A helical minibinder against a SiaC family protein

The starting design is a minibinder of 82 residues that rests its second and third helices against the target, a SiaC family regulatory phosphoprotein domain-containing protein from Crocinitomicaceae. All structures here are computed, and each reported effect comes from a computed assessment of the interface, not from a measurement.

Target sequence: MSVNIEASIKTPAINMSETDGSISIKGISIPEDPHEFYGPLIQAISEYKTTPAERTALNLHLEYFNTSSTLIIRNLIKELHGIKTKTELVVNWFFESDDEDMKEAGEEFALLFADIKFNVTPVDSFA

Starting design: MSREELLRELRALLADIEAKIRSVESGGSPGFTAEDLAELRDMAQQIRRGIELVERGATSESFDAARSLYERQRRRFRRLVQ

Residues belong to the binder unless marked as the target's. On helix 2, E52 and L53 lie against target I9, while R49 touches target I28 and forms a salt bridge with target E63. On helix 3, E61 hydrogen-bonds to target N66, and D64 and A65 sit against target Y64. Farther along, R72 pairs with target E63, E96 and D99, R75 and R79 pair with target D98, and R76 hydrogen-bonds to target S125. Each variant is built on and compared with the best design so far, called the reference.

1. The mutations are R49F and R79Y, and predicted binding worsens greatly. The arginines form salt bridges with target E63 and D98, respectively, which neutral rings cannot do. The variant has no reliable placement on the target, so loss of charge is only a plausible cause, and neither mutation can be singled out.

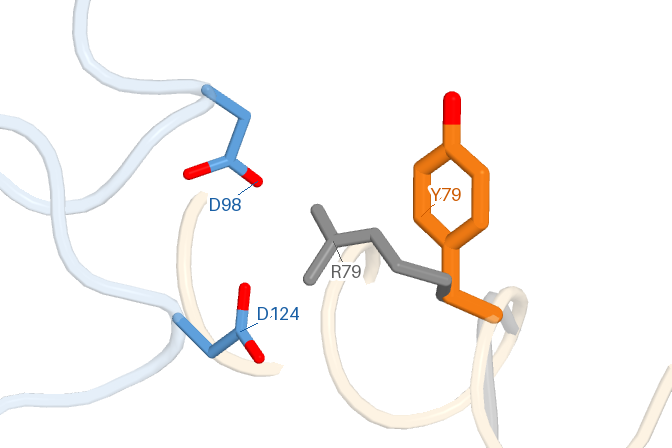
R79Y is overlaid on the reference pose near target D98 and D124, with the old side chain gray, the new one orange and target residues blue. These views use one predicted model apiece and draw its polar contacts as dashes; the discussion ignores those that don't recur across predictions.

2. L53Q, A65R and R76Y probably impair binding, by a large predicted margin. They alter the contacts with target I9, Y64 and S125 all at once, and no dependable bound structure emerges to show which change matters.

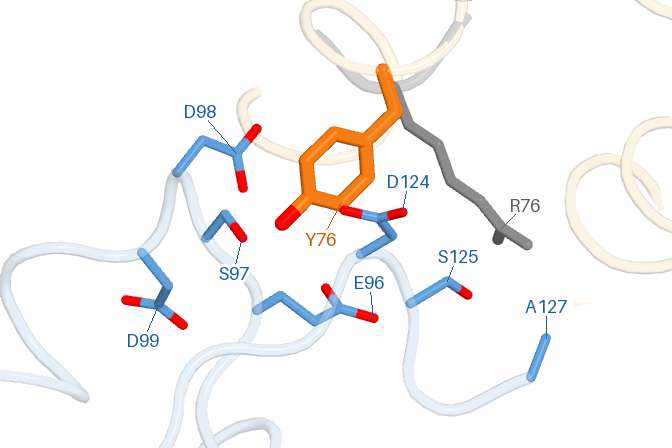
R76Y is overlaid on the reference pose near target E96, D98, D99 and S125.

3. With R49K, R72K and Q73Y, the binder is predicted to bind more tightly. K49 keeps the salt bridge to target E63 and leans on target I9 instead of I28. K72 retains only one of the arginine's acidic partners, target E96, which Y73 grazes where Q73 had no steady contact. Elsewhere, L69 meets target I28, R76 pairs with target E96, and D64 leaves target Y64. The gain may come from this redistribution of contacts, and all three mutations pass into the new reference.

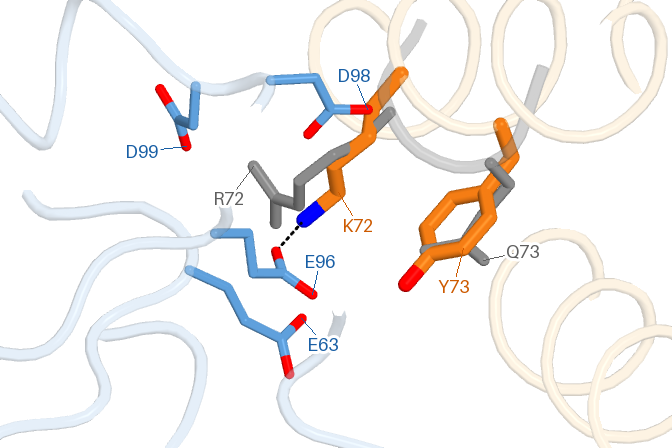
R72K and Q73Y are shown with target E63, E96, D98 and D99.

4. For D42W, A65Y and R76Y, the prediction is that binding worsens sharply. In the reference, D42 lies against target A127, A65 lies against target Y64, and R76 pairs with target E96 and D98. The variant cannot be placed with confidence. Added bulk and a lost positive charge are both possible reasons.

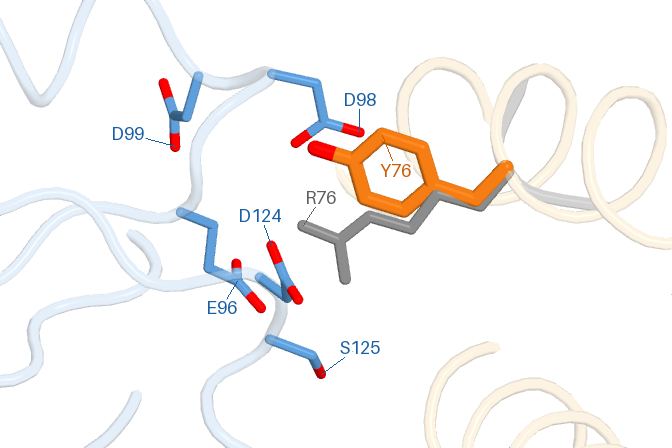
R76Y is overlaid on the reference pose near target E96, D98 and S125.

5. A65Y and R76K are expected to impair binding severely. Again no trustworthy placement is found, although lysine preserves the charge facing target E96 and D98. A tyrosine at 65 may crowd target Y64, but the shorter reach of lysine could also contribute.

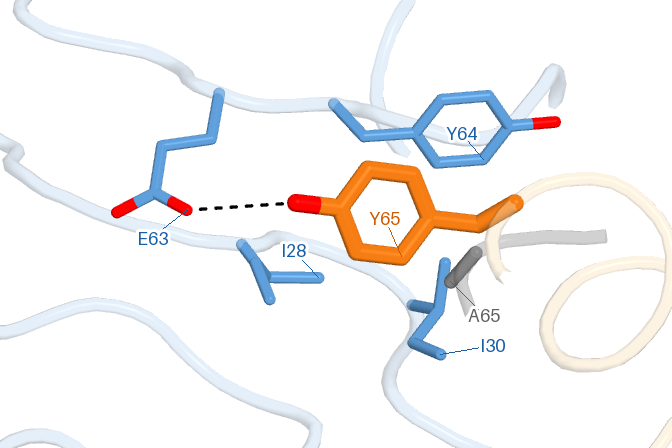
A65Y is shown with target I28, I30, E63 and Y64.

6. With Q46R, the modelled binder appears to hold the target more tightly. On helix 2, Q46 only brushes target E63, whereas the longer, positive arginine forms a salt bridge with it. K49 gives up its own bridge to that residue and R76 packs less against target E96, while K72 gains a bridge to target D99. Another positive charge seems to suit this acidic patch, and Q46R joins the reference.

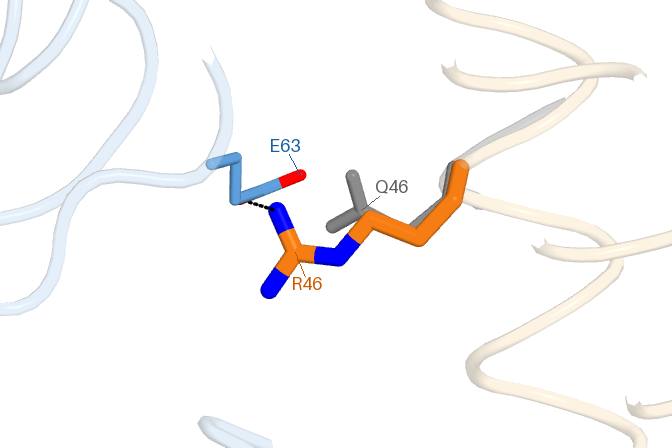
Q46R is shown with target E63.

7. Here the mutations are L53Y and S62Q, and computed binding worsens greatly. Y53 keeps the leucine's contact with target I9, adds a hydrogen bond to its backbone and reaches target I30. Q62, like the serine, only skims target K10 and I30. K72 trades target D99 for target E63, to which Y73 now hydrogen-bonds. These contacts do not explain so large a loss.

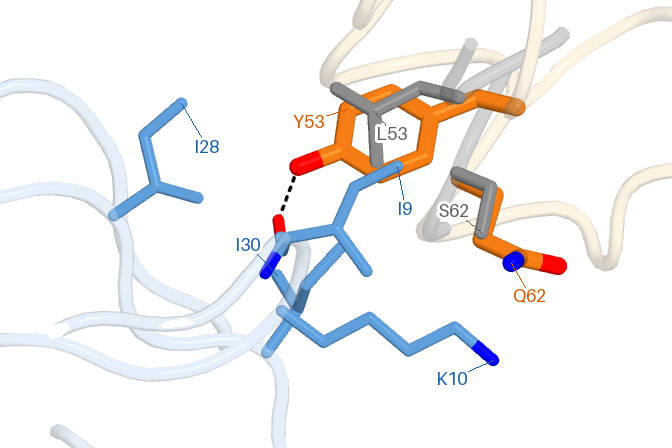
L53Y and S62Q are shown with target I9, K10, I28 and I30.

8. R46Q, K72R and Y73H probably impair binding, and the predicted loss is large. They remove the R46 salt bridge to target E63, replace the lysine paired with target E96 and D99, and shrink the ring at 73. No reliable bound arrangement results. Undoing Q46R may contribute, but the starting design docks with both Q46 and R72, so those residues alone are an incomplete explanation.

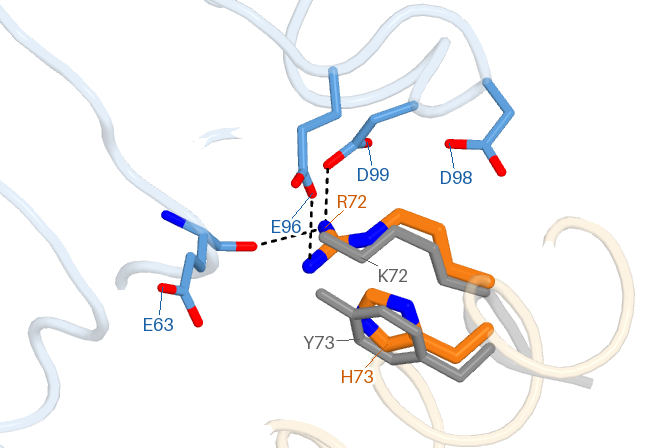
K72R and Y73H are shown with target E63, E96, D98 and D99.

9. With E39A and S62A, the binder is predicted to bind more tightly. Position 39 on helix 2 has no steady target contact before or after, and position 62 on helix 3 still only skims target K10 and I30. The contacts offer no explanation, though alanine favors helices and removing a negative charge may help near an acidic surface. Both mutations are kept.

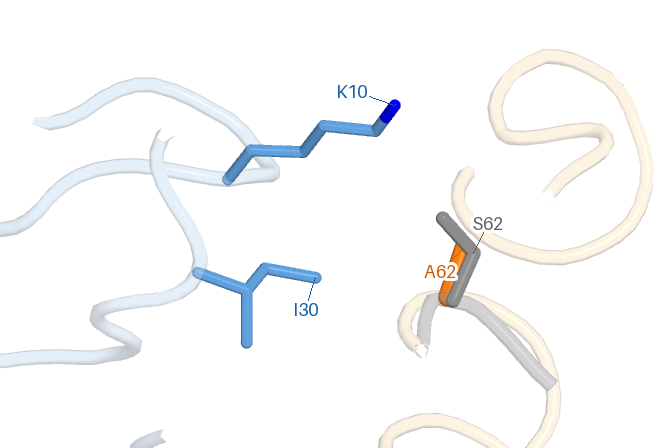
S62A is shown with target K10 and I30.

10. The mutation is Y73Q alone, and predicted binding worsens. The tyrosine only grazes target E96, and glutamine makes no steady contact. The larger changes are nearby: R76 loses its salt bridges to target E96 and D98, and K72 comes away from target D98. The ring may therefore help position its charged neighbors.

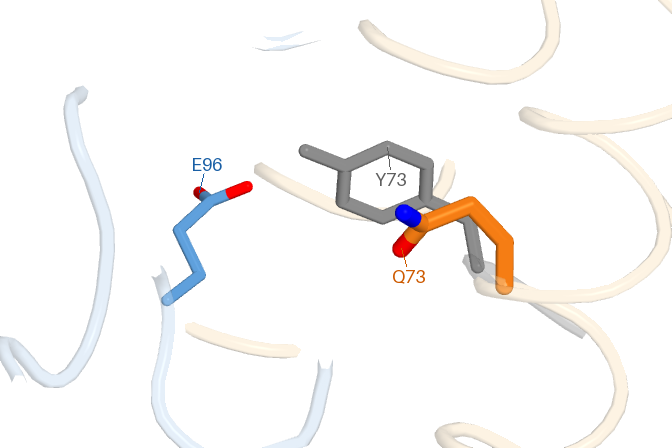
Y73Q is shown with target E96.

11. M43N probably improves binding, according to the prediction. Neither side chain at this helix 2 position makes steady contact with the target, so the effect is presumably indirect. R46 gains a hydrogen bond to target S125, and Y73 settles against target E63 and hydrogen-bonds to it, while K72 loses contact with target D98. M43N is carried forward.

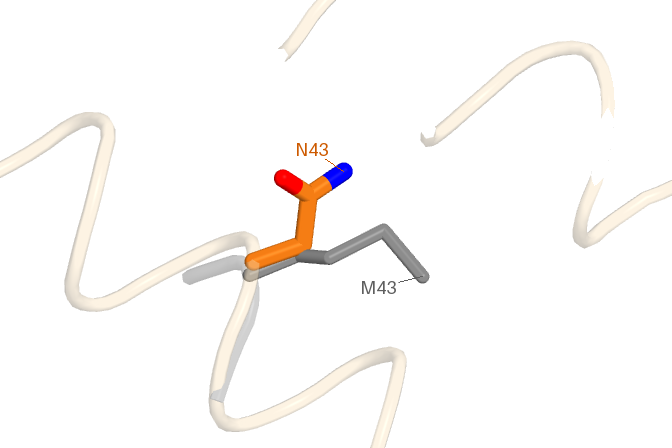
M43N is shown, with no target residue close enough to draw.

12. With K72R, the modelled binder appears to bind less tightly. Lysine pairs with both target E96 and D99. Arginine keeps the latter bridge, touches target D98 and hydrogen-bonds to the backbone of target E63, but loses the bridge to target E96. Y73 gains a hydrogen bond to target E96 and stops packing against target E63. In this setting, the slimmer lysine seems to fit better among the acids.

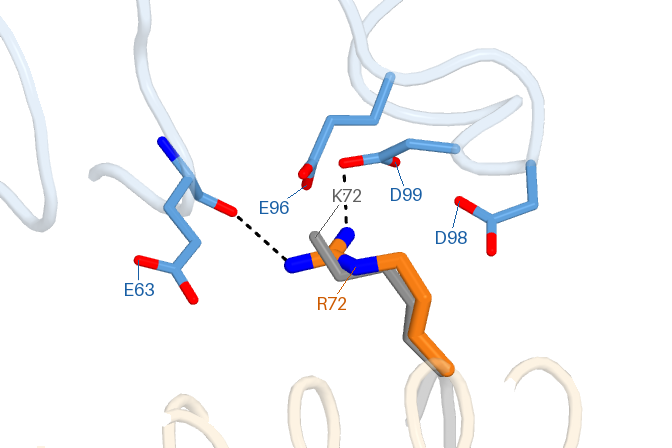
K72R is shown with target E63, E96, D98 and D99.

13. For D42E, K49R and S68N, computed binding worsens sharply. E42 keeps the contacts with target S125 and A127, but its extra length brings a negative charge close to target E96. R49 still touches target I28 but lacks the lysine's current bridge to target E63, and N68 lies against target Y64 as serine does. R46 loses target E96 and S125, and L69 leaves target E63. Repulsion and lost salt bridges plausibly add up, though no single mutation is isolated.

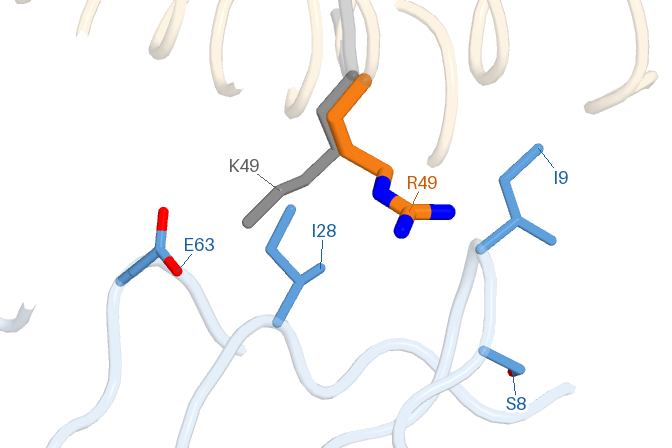
K49R is shown with target S8, I9, I28 and E63.

14. D64R and Y73K are expected to impair binding. Position 64 stays at the fringe of target Y64. K73 exchanges the tyrosine's packing and hydrogen bond with target E63 for salt bridges to target E96 and D98. Meanwhile K72 loses target E96, R46 loses target S125 and L69 leaves target E63. The new lysine may compete for acids that already have partners.

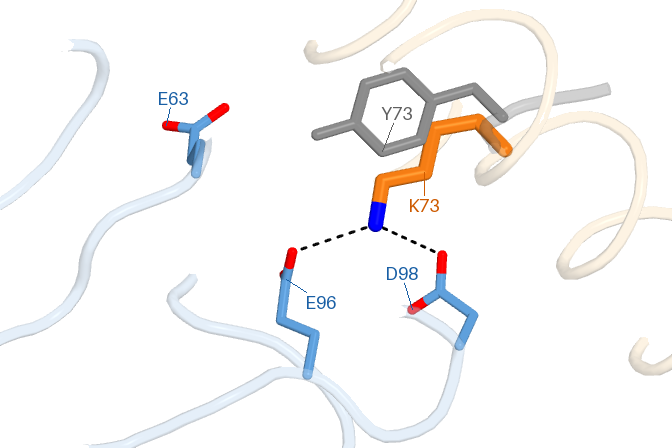
Y73K is shown with target E63, E96 and D98.

15. With R46V, the binder is predicted to bind far less tightly. Arginine bridges target E63 and E96 and hydrogen-bonds to target S125, whereas the short, neutral valine makes no steady contact. D42 also loses its hydrogen bond to target S125, and L69 and Y73 each lose an interaction with target E63. R46 thus appears to organize this part of the interface.

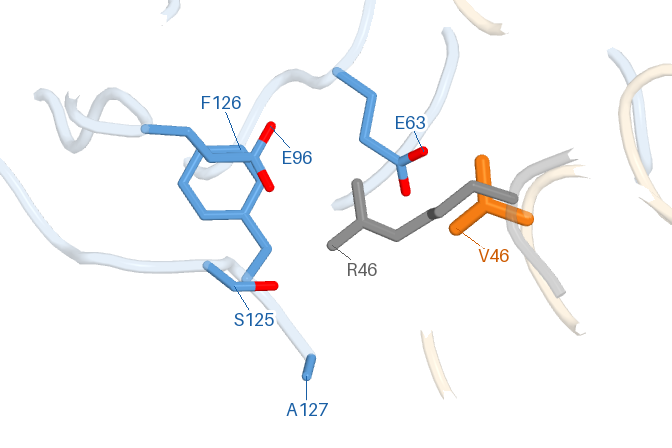
R46V is shown with target E63, E96, S125, F126 and A127.

16. The mutations are A62I and Y73F, and predicted binding worsens. I62 rests on target K10, which alanine only skims. F73 lacks the hydroxyl that bonds to target E63 and merely grazes target E96. R46 loses target S125, and L69 leaves target E63. The missing hydroxyl is a reasonable suspect, though the larger residue at 62 may share responsibility.

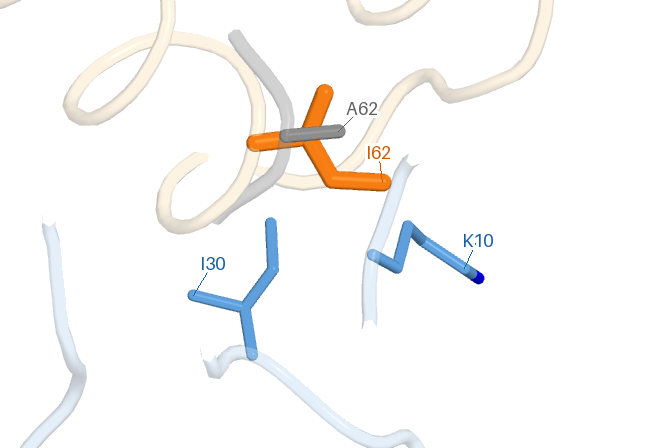
A62I is shown with target K10 and I30.

17. L69Y probably impairs binding, as modelled. On helix 3, Y69 keeps the leucine's contact with target E63, adds a hydrogen bond to it and reaches target I28. However, Y73 loses its hold on target E63, and R46 loses target S125. The new ring seems to displace interactions more useful than those it makes.

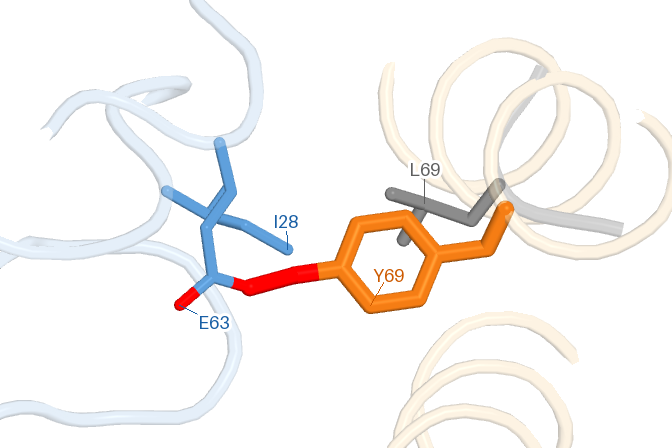
L69Y is shown with target I28 and E63.

18. With A65F, the binder is expected to bind far less tightly. Alanine sits against target Y64, and with phenylalanine there the binder has no dependable placement. This single mutation suggests that there is little room at 65, which fits the results of variants 2, 4 and 5.

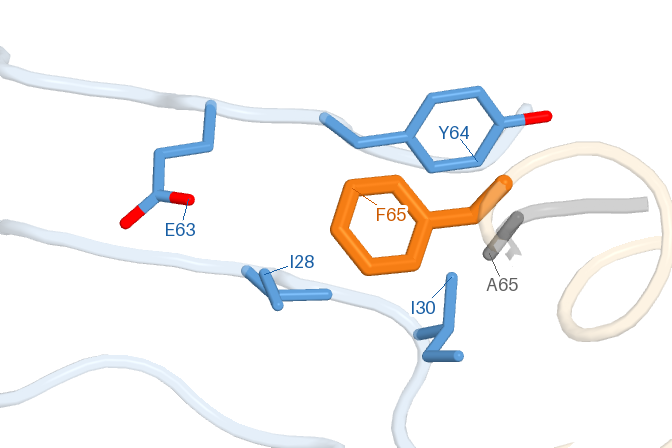
A65F is shown with target I28, I30, E63 and Y64.

19. For K49Y, predicted binding worsens greatly. Tyrosine keeps the contact with target I28 and adds packing and a backbone hydrogen bond at target I9, but gives up the salt bridge to target E63. E61 and L69 gain contacts with target I30 and I28, yet R46 loses target E96, and both D42 and R46 lose their hydrogen bonds to target S125. Extra packing apparently cannot repay the disruption of this polar network.

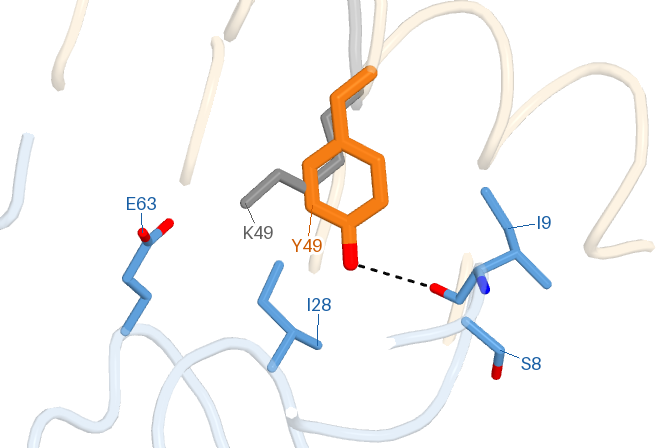
K49Y is shown with target S8, I9, I28 and E63.

The best design is variant 11, which carries E39A, M43N, Q46R, R49K, S62A, R72K and Q73Y. Its interface is modelled with confidence, and its predicted binding is far better than that of the starting design.

Final design: MSREELLRELRALLADIEAKIRSVESGGSPGFTAEDLAALRDNAQRIRKGIELVERGATSEAFDAARSLYEKYRRRFRRLVQ

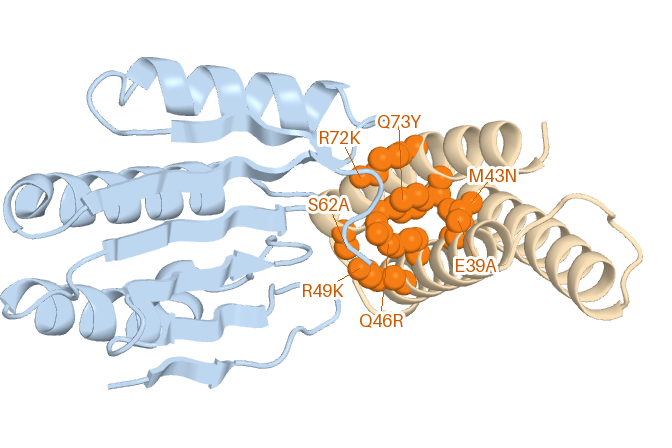
The final complex shows the target in pale blue and the binder in pale orange, with side chains that differ from the start as orange spheres.

The predictions favor well-placed positive side chains facing the target's acidic patch, made of E96 on a strand and E63, D98 and D99 in loops. Arginine at 46 is central, reaching target E63, E96 and S125. Lysine is favored over tyrosine at 49 and over arginine at 72, while R76 and R79 supply further salt bridges, though neither is tested alone. Tyrosine at 73 offers target E63 both a ring and a hydroxyl, with leucine at 69 packing alongside.

Around this center, the favored design keeps small residues, A65 and S68, against target Y64. E52 and L53 cover target I9, E61 meets target N66, and D42 meets target S125 and A127. Changes with little or no direct contact can help too, as with M43N and the pair E39A and S62A. The predictions argue against bulk at 65, against trading the interface's positive residues for neutral ones, and against new rings at 49 or 69 that gain local contacts at the expense of the network around target E63, E96 and S125.